# Designing a minibinder against a TfoX C-terminal domain-containing protein

The target is a TfoX C-terminal domain-containing protein from Rhodobacterales.

Target sequence: MDNDSPLSALRNLGPAMEQAFARVGIETVGELRDLGTDAAYARLLQNGSRPHFIAFYVIEMALQGRPWNDCKGDEKAALRVRFDTLKSRNTDPDTDAFEAMMNAIGVIER

Starting binder: MSEAELRRMLEKVIEEAAKILEDFEKMAEGDPDLQAILEQLRELYERAKRAIEKGDLNGTYNAMKAFRDKPNP

The predicted pose of the binder on its target:
């Protein structure tokens, strides 16, 4: 994949994600690769994007050049940990309502 | 947590899941692989709605946990 290519040239990334990244100054495959998934997703959260694991996961798989459903088991669990860390550092609690409530219910029910 | 409190939290979880579906619909537009994920998320959302209407709080939680953790083939 050419570094000058638009983000929609990556597997799993479409026009909506391309627009979201453009709003935070990320417009090419090279720019996204240079930042890496964690830094790029943090910018989206700081710009007010609602956090959900699927969006983070799709970006990571796109940069690895893998299909979205290829990541399983321990690898997926590690991505969840990375996502949760980014969320806690970069998200207004009001925009994280779904995840916060699911985590609270899960803790109580254990 | 009382059963009434759990029900209220799960009802709010379902409301927030609807917002996530709206966001994901835009993200998946024009992408057949992501459309497959969207279909699974919609089924889980509807499953949770049916379960909460019946008072099945475990079923509601399980559907929403799967919604949170997708994709998983």

Every structure and every effect on binding described here is computed rather than measured.

## Contacts across the binder's three helices

Assume D33K and I37L are introduced into the binder's second helix. Is binding predicted to drop? No, it is predicted to stay level, and the starting design remains the incumbent, the best so far. Lys33 keeps a backbone hydrogen bond to target Trp68 but trades packing there for a hydrogen bond to the backbone of target Leu10. Leu37, like isoleucine, rests against target Ile54 and Trp68.

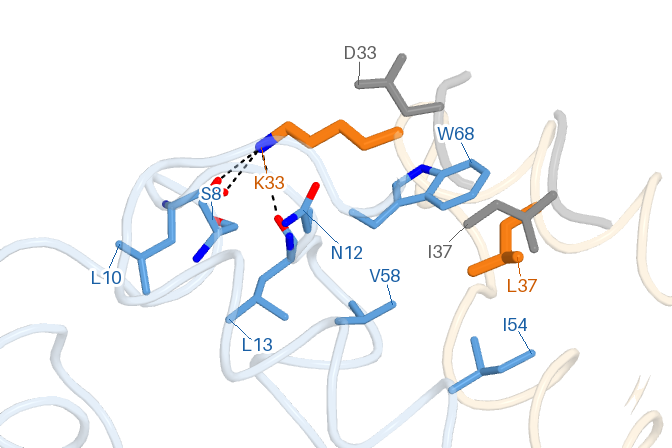
D33K and I37L near target Leu10, Ile54 and Trp68, with old side chains gray, new ones orange and target residues blue. Here and below, any dashes link polar atoms that lie close in one sampled model; a bond that most other predictions lack is treated as absent in the text.

Should the variant with R68Y and P73Q be considered a downgrade? No, it is a predicted upgrade, and both mutations carry forward. In the third helix, Tyr68 replaces arginine's salt bridge to target Glu99 with a hydrogen bond and removes a positive charge near target Arg80. Terminal Gln73 adds a backbone hydrogen bond to target Lys76. Either reduced repulsion or the added bond could help.

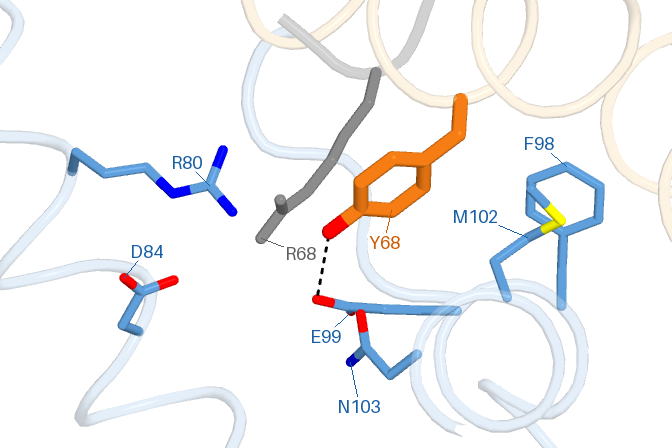
R68Y beside target Arg80, Phe98 and Glu99.

What would you expect M9F and K65R to do to binding? They are predicted to weaken it greatly, so neither is kept. Binder Met9 lies against target Ile105, and binder Lys65 against target Met102. The variant cannot be placed reliably, so a poor fit for the rigid phenylalanine ring is only a guess.

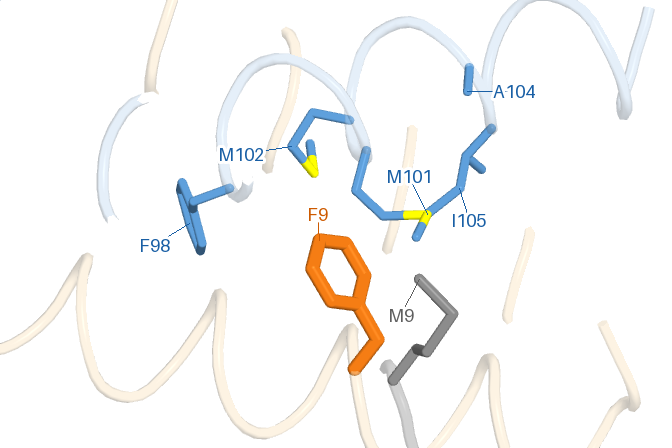
M9F near target Met101 and Ile105.

Do V13A and I37V raise, lower or preserve binding? They lower predicted binding sharply and are discarded. Binder Val13 nestles among target Phe98, Met101 and Met102, while binder Ile37 only grazes target Ile54 and Trp68. No dependable complex emerges, but alanine plausibly leaves the first patch underfilled.

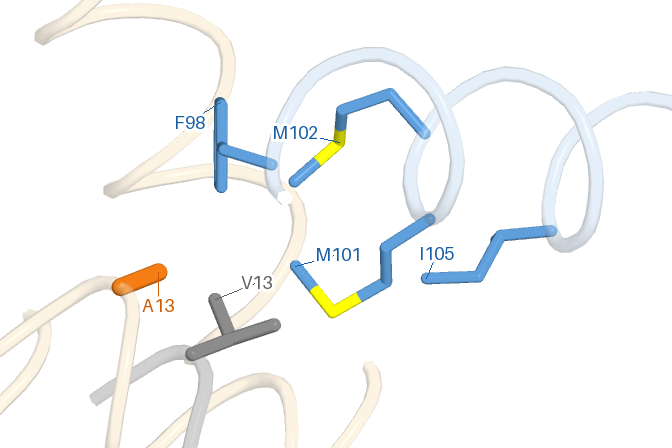
V13A among target Phe98, Met101 and Met102.

## The third helix and target Phe98 and Glu99

Is M64F with F67W a gain or a loss for binding? It is a large predicted loss, and the incumbent stands. Both original residues contact target Phe98, and the methionine also meets target Met102. Larger rings may crowd this patch, though the variant's placement is too uncertain to tell.

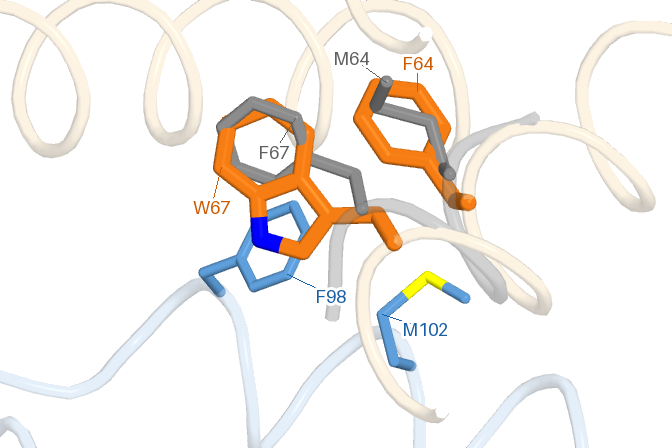
M64F and F67W laid onto the incumbent's pose, with target Phe98 and Met102.

Does the version with K19Y and Y68F bind better than the incumbent? No, it is predicted to bind far more poorly and is dropped. Binder Lys19 makes a backbone hydrogen bond to target Arg50, and binder Tyr68 hydrogen-bonds to target Glu99. Phenylalanine's lack of a hydroxyl may matter, but no reliable structure exists and either mutation could be responsible.

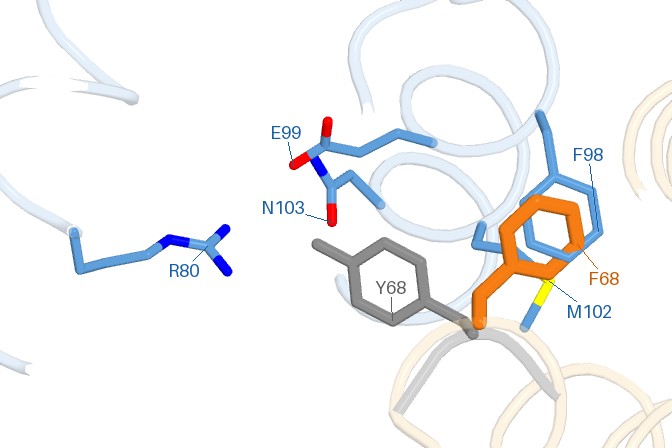
Y68F laid onto the incumbent's pose, near target Phe98 and Glu99.

Suppose F24Y and Y68T are made together. Is binding predicted to drop? Yes, it is, so both are left behind. Tyr24 keeps phenylalanine's contacts with target His52 and Ile54. Thr68 still touches target Phe98 but loses target Glu99, perhaps because it is too short to reach.

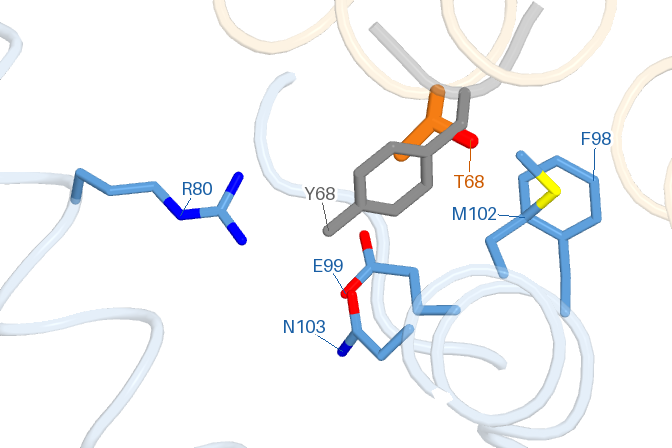
Y68T beside target Phe98 and Glu99.

Would Y68H with N72Y count as a downgrade? No, it is a large predicted upgrade and becomes the incumbent. His68 preserves the packing on target Phe98 and the hydrogen bond to target Glu99. Where Asn72 only brushes target Phe53 and Arg80, Tyr72 lies against both and reaches target Phe83. That added surface may contribute, although this step cannot separate the two mutations.

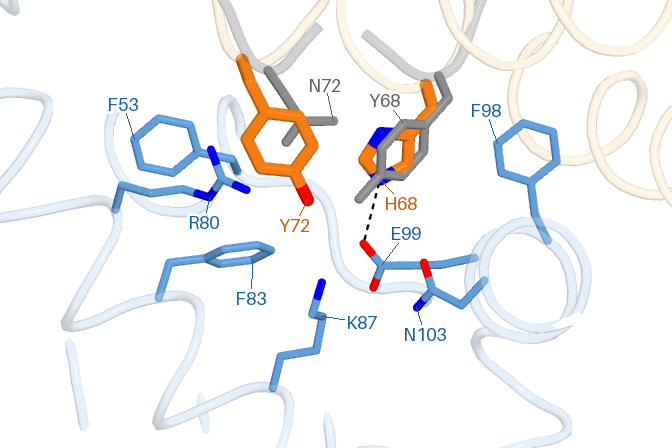
N72Y and Y68H with target Phe53, Arg80, Phe83 and Glu99.

## The flanks at target Trp68 and Ile105

What, if anything, should K26F and I37M do to binding? They are predicted to weaken it markedly, and neither stays. Phe26 firms up a faint contact with target Ala16, while binder position 37 switches from target Trp68 to target Ile54. Binder His68 also loses its hydrogen bond to target Glu99, a possible part of the cost.

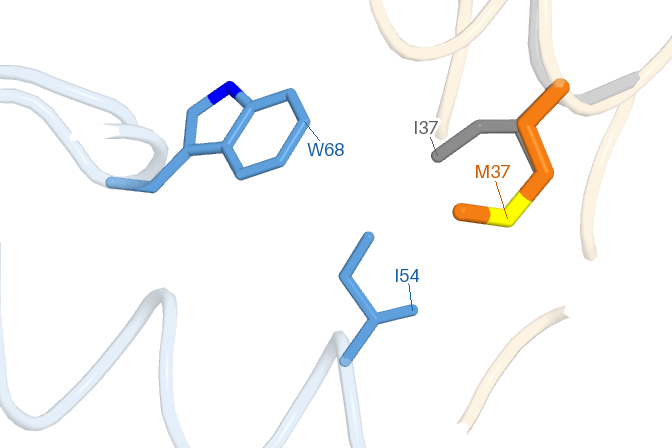
I37M with target Ile54 and Trp68.

Is binding raised, lowered or preserved by L6I and M9F? It is computed to be much lower, so the incumbent holds. Both original first-helix residues touch target Ile105, and the leucine also meets target Glu109. As in the earlier step containing M9F, no trustworthy pose results, which casts suspicion on that mutation without isolating it.

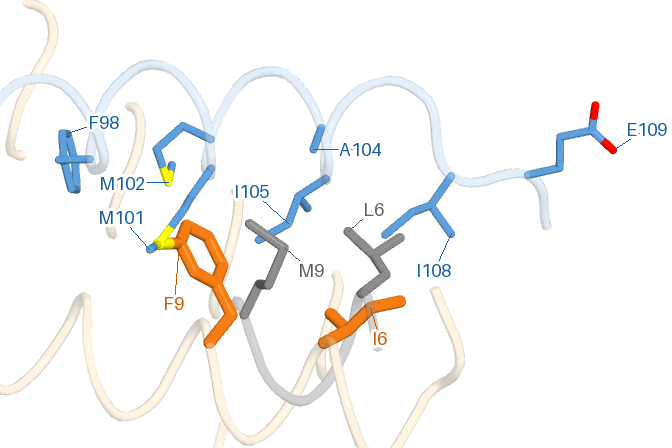
M9F and L6I near target Ile105, Ile108 and Glu109.

Would you call L6V, I37R and N62D together a gain or a loss? They are a heavy predicted loss and are set aside. The shorter Val6 scarcely reaches target Ile105. Arg37 keeps target Trp68 and gains a hydrogen bond to target Tyr57, but its charge sits near target Lys76, probably unfavorably. Binder position 62 has no steady contact either way, and binder His68 again loses its bond to target Glu99.

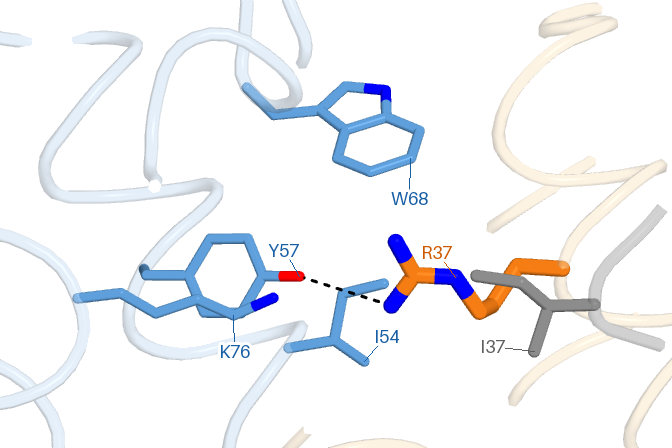
I37R among target Ile54, Tyr57, Trp68 and Lys76.

Is a binder carrying L10D, D31L and Y61H better than the incumbent? No, it is predicted to be far poorer and is not kept. Asp10 loses leucine's contact with target Ile105, loop residue Leu31 loses the hydrogen bond to target Trp68, and His61 leaves target Met102. The whole pose shifts, possibly because a charged aspartate suits this hydrophobic face badly.

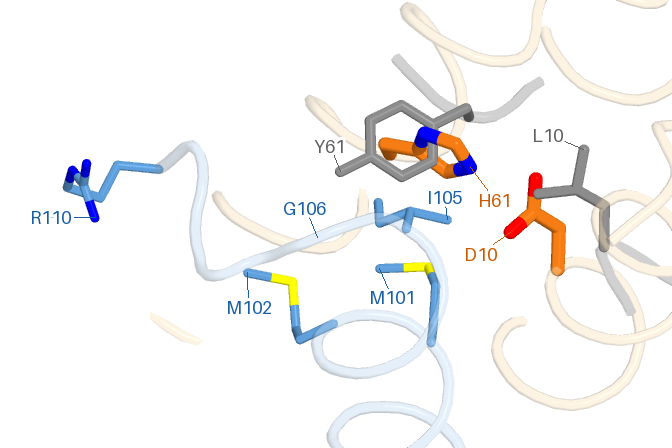
Y61H and L10D near target Met101, Met102 and Ile105.

## The binder's ends and the loop after its first helix

Assume H68K, P71L and Y72N are introduced. Is binding predicted to fall? No, it is predicted to rise, and all three carry forward. Lys68 forms a salt bridge with target Glu99 and newly reaches target Met102 and Asn103. Leu71 contacts target Phe98, whereas proline meets target Ile54. Asn72 gives up the aromatic packing but hydrogen-bonds to target Arg80, and together the gains seem to outweigh that loss.

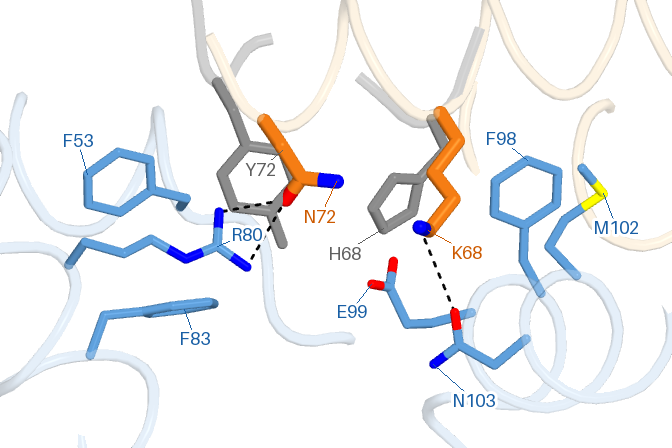
H68K and Y72N with target Arg80, Glu99, Met102 and Asn103.

Should L6I with K12M be considered a downgrade? No, the prediction is essentially a lateral move, and the incumbent stays. Ile6 loses target Ile105 and Arg110, while Met12, like lysine, lies against target Met101. Binder Lys68 loses its salt bridge, so that bond alone seems not to be decisive.

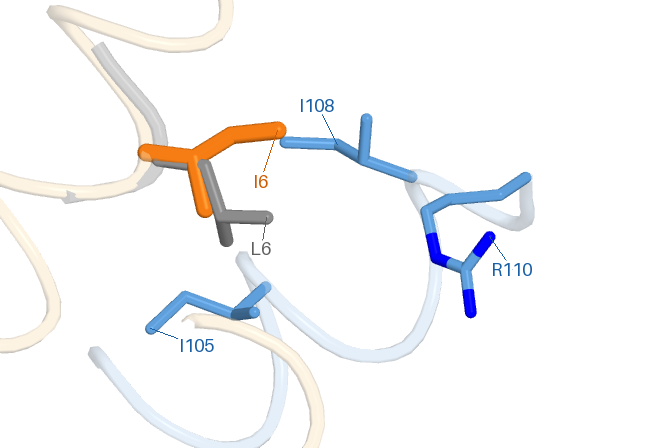
L6I near target Ile105, Ile108 and Arg110.

What would you expect from D31N, D33G and K65R? They are predicted to weaken binding and are dropped. Asn31 hydrogen-bonds to the backbone of target Asn12 in place of target Trp68. Gly33 loses aspartate's hydrogen bond to target Asn69, and binder position 65 still only skims target Met102. A looser hold around target Trp68 is a likely cause.

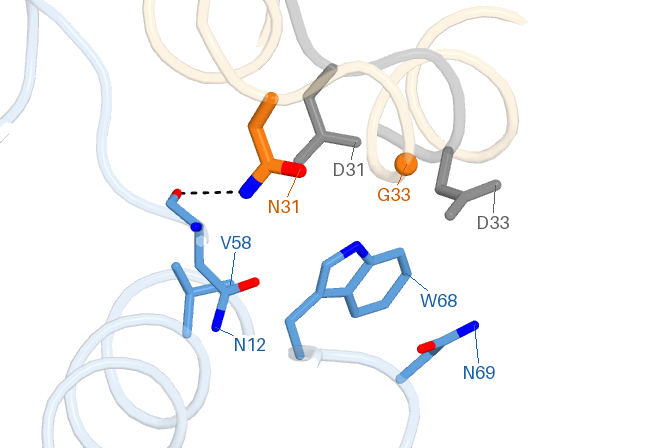
D31N and D33G with target Asn12, Trp68 and Asn69.

Do D31N and L71F raise, lower or preserve binding? They lower predicted binding steeply, and neither is retained. Asn31 again forfeits the hydrogen bond to target Trp68. Phe71 meets target His52 instead of target Phe98, suggesting that the ring does not fit where leucine does.

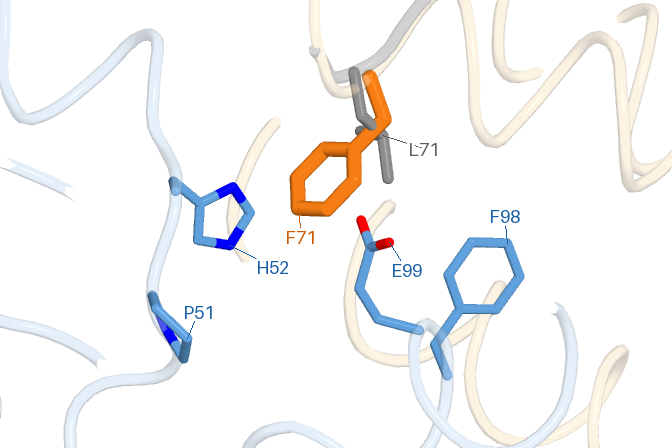
L71F near target His52 and Phe98.

Is D33G with K68Y a gain or a loss? It is a predicted loss, leaving the incumbent in place. Gly33 again loses target Asn69. Tyr68 hydrogen-bonds to target Glu99 but lacks lysine's salt bridge and its contacts with target Met102 and Asn103. Either mutation could account for the decline.

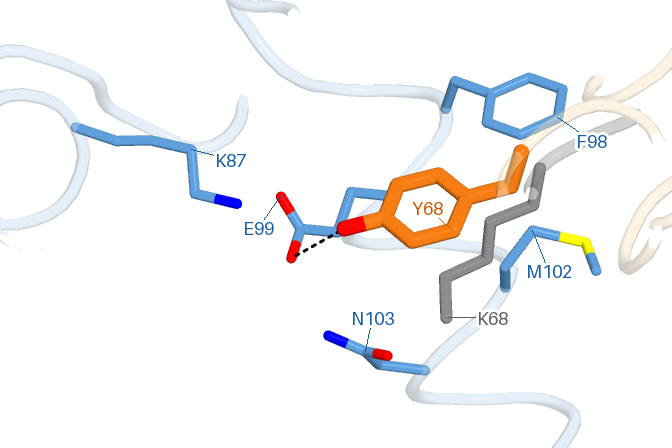
K68Y beside target Glu99, Met102 and Asn103.

## The whole interface

The best design differs from the start by R68K, P71L and P73Q, and it is predicted to bind far better.

Final binder: MSEAELRRMLEKVIEEAAKILEDFEKMAEGDPDLQAILEQLRELYERAKRAIEKGDLNGTYNAMKAFKDKLNQ

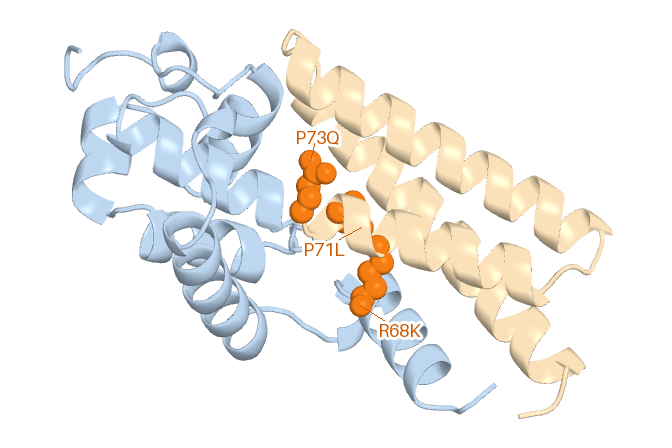
The final complex, with the target pale blue, the binder pale orange and side chains that differ from the start as orange spheres.

Because mutations always come in groups here, lessons about single positions are inferences. The predictions favor a snug hydrophobic surface against target Phe98, Met101, Met102 and Ile105, supplied by binder Met9, Leu10, Val13, Tyr61, Met64, Phe67 and Leu71. Binder Phe24 and Ile37 cover target Ile54.

At binder position 68 they favor a hydrogen-bond donor that reaches target Glu99 without placing positive charge beside target Arg80, as lysine does. Binder position 72 can meet that arginine with tyrosine or asparagine, and binder Gln73 adds backbone hydrogen bonds. Binder Asp31 and Asp33 provide polar contacts with target Trp68 and Asn69.

The predictions disfavor designs that put bulkier rings at binder positions 9, 64, 67 or 71, shrink position 13, place a charge at 10 or 37, or replace the aspartates with asparagine or leucine at 31 or glycine at 33.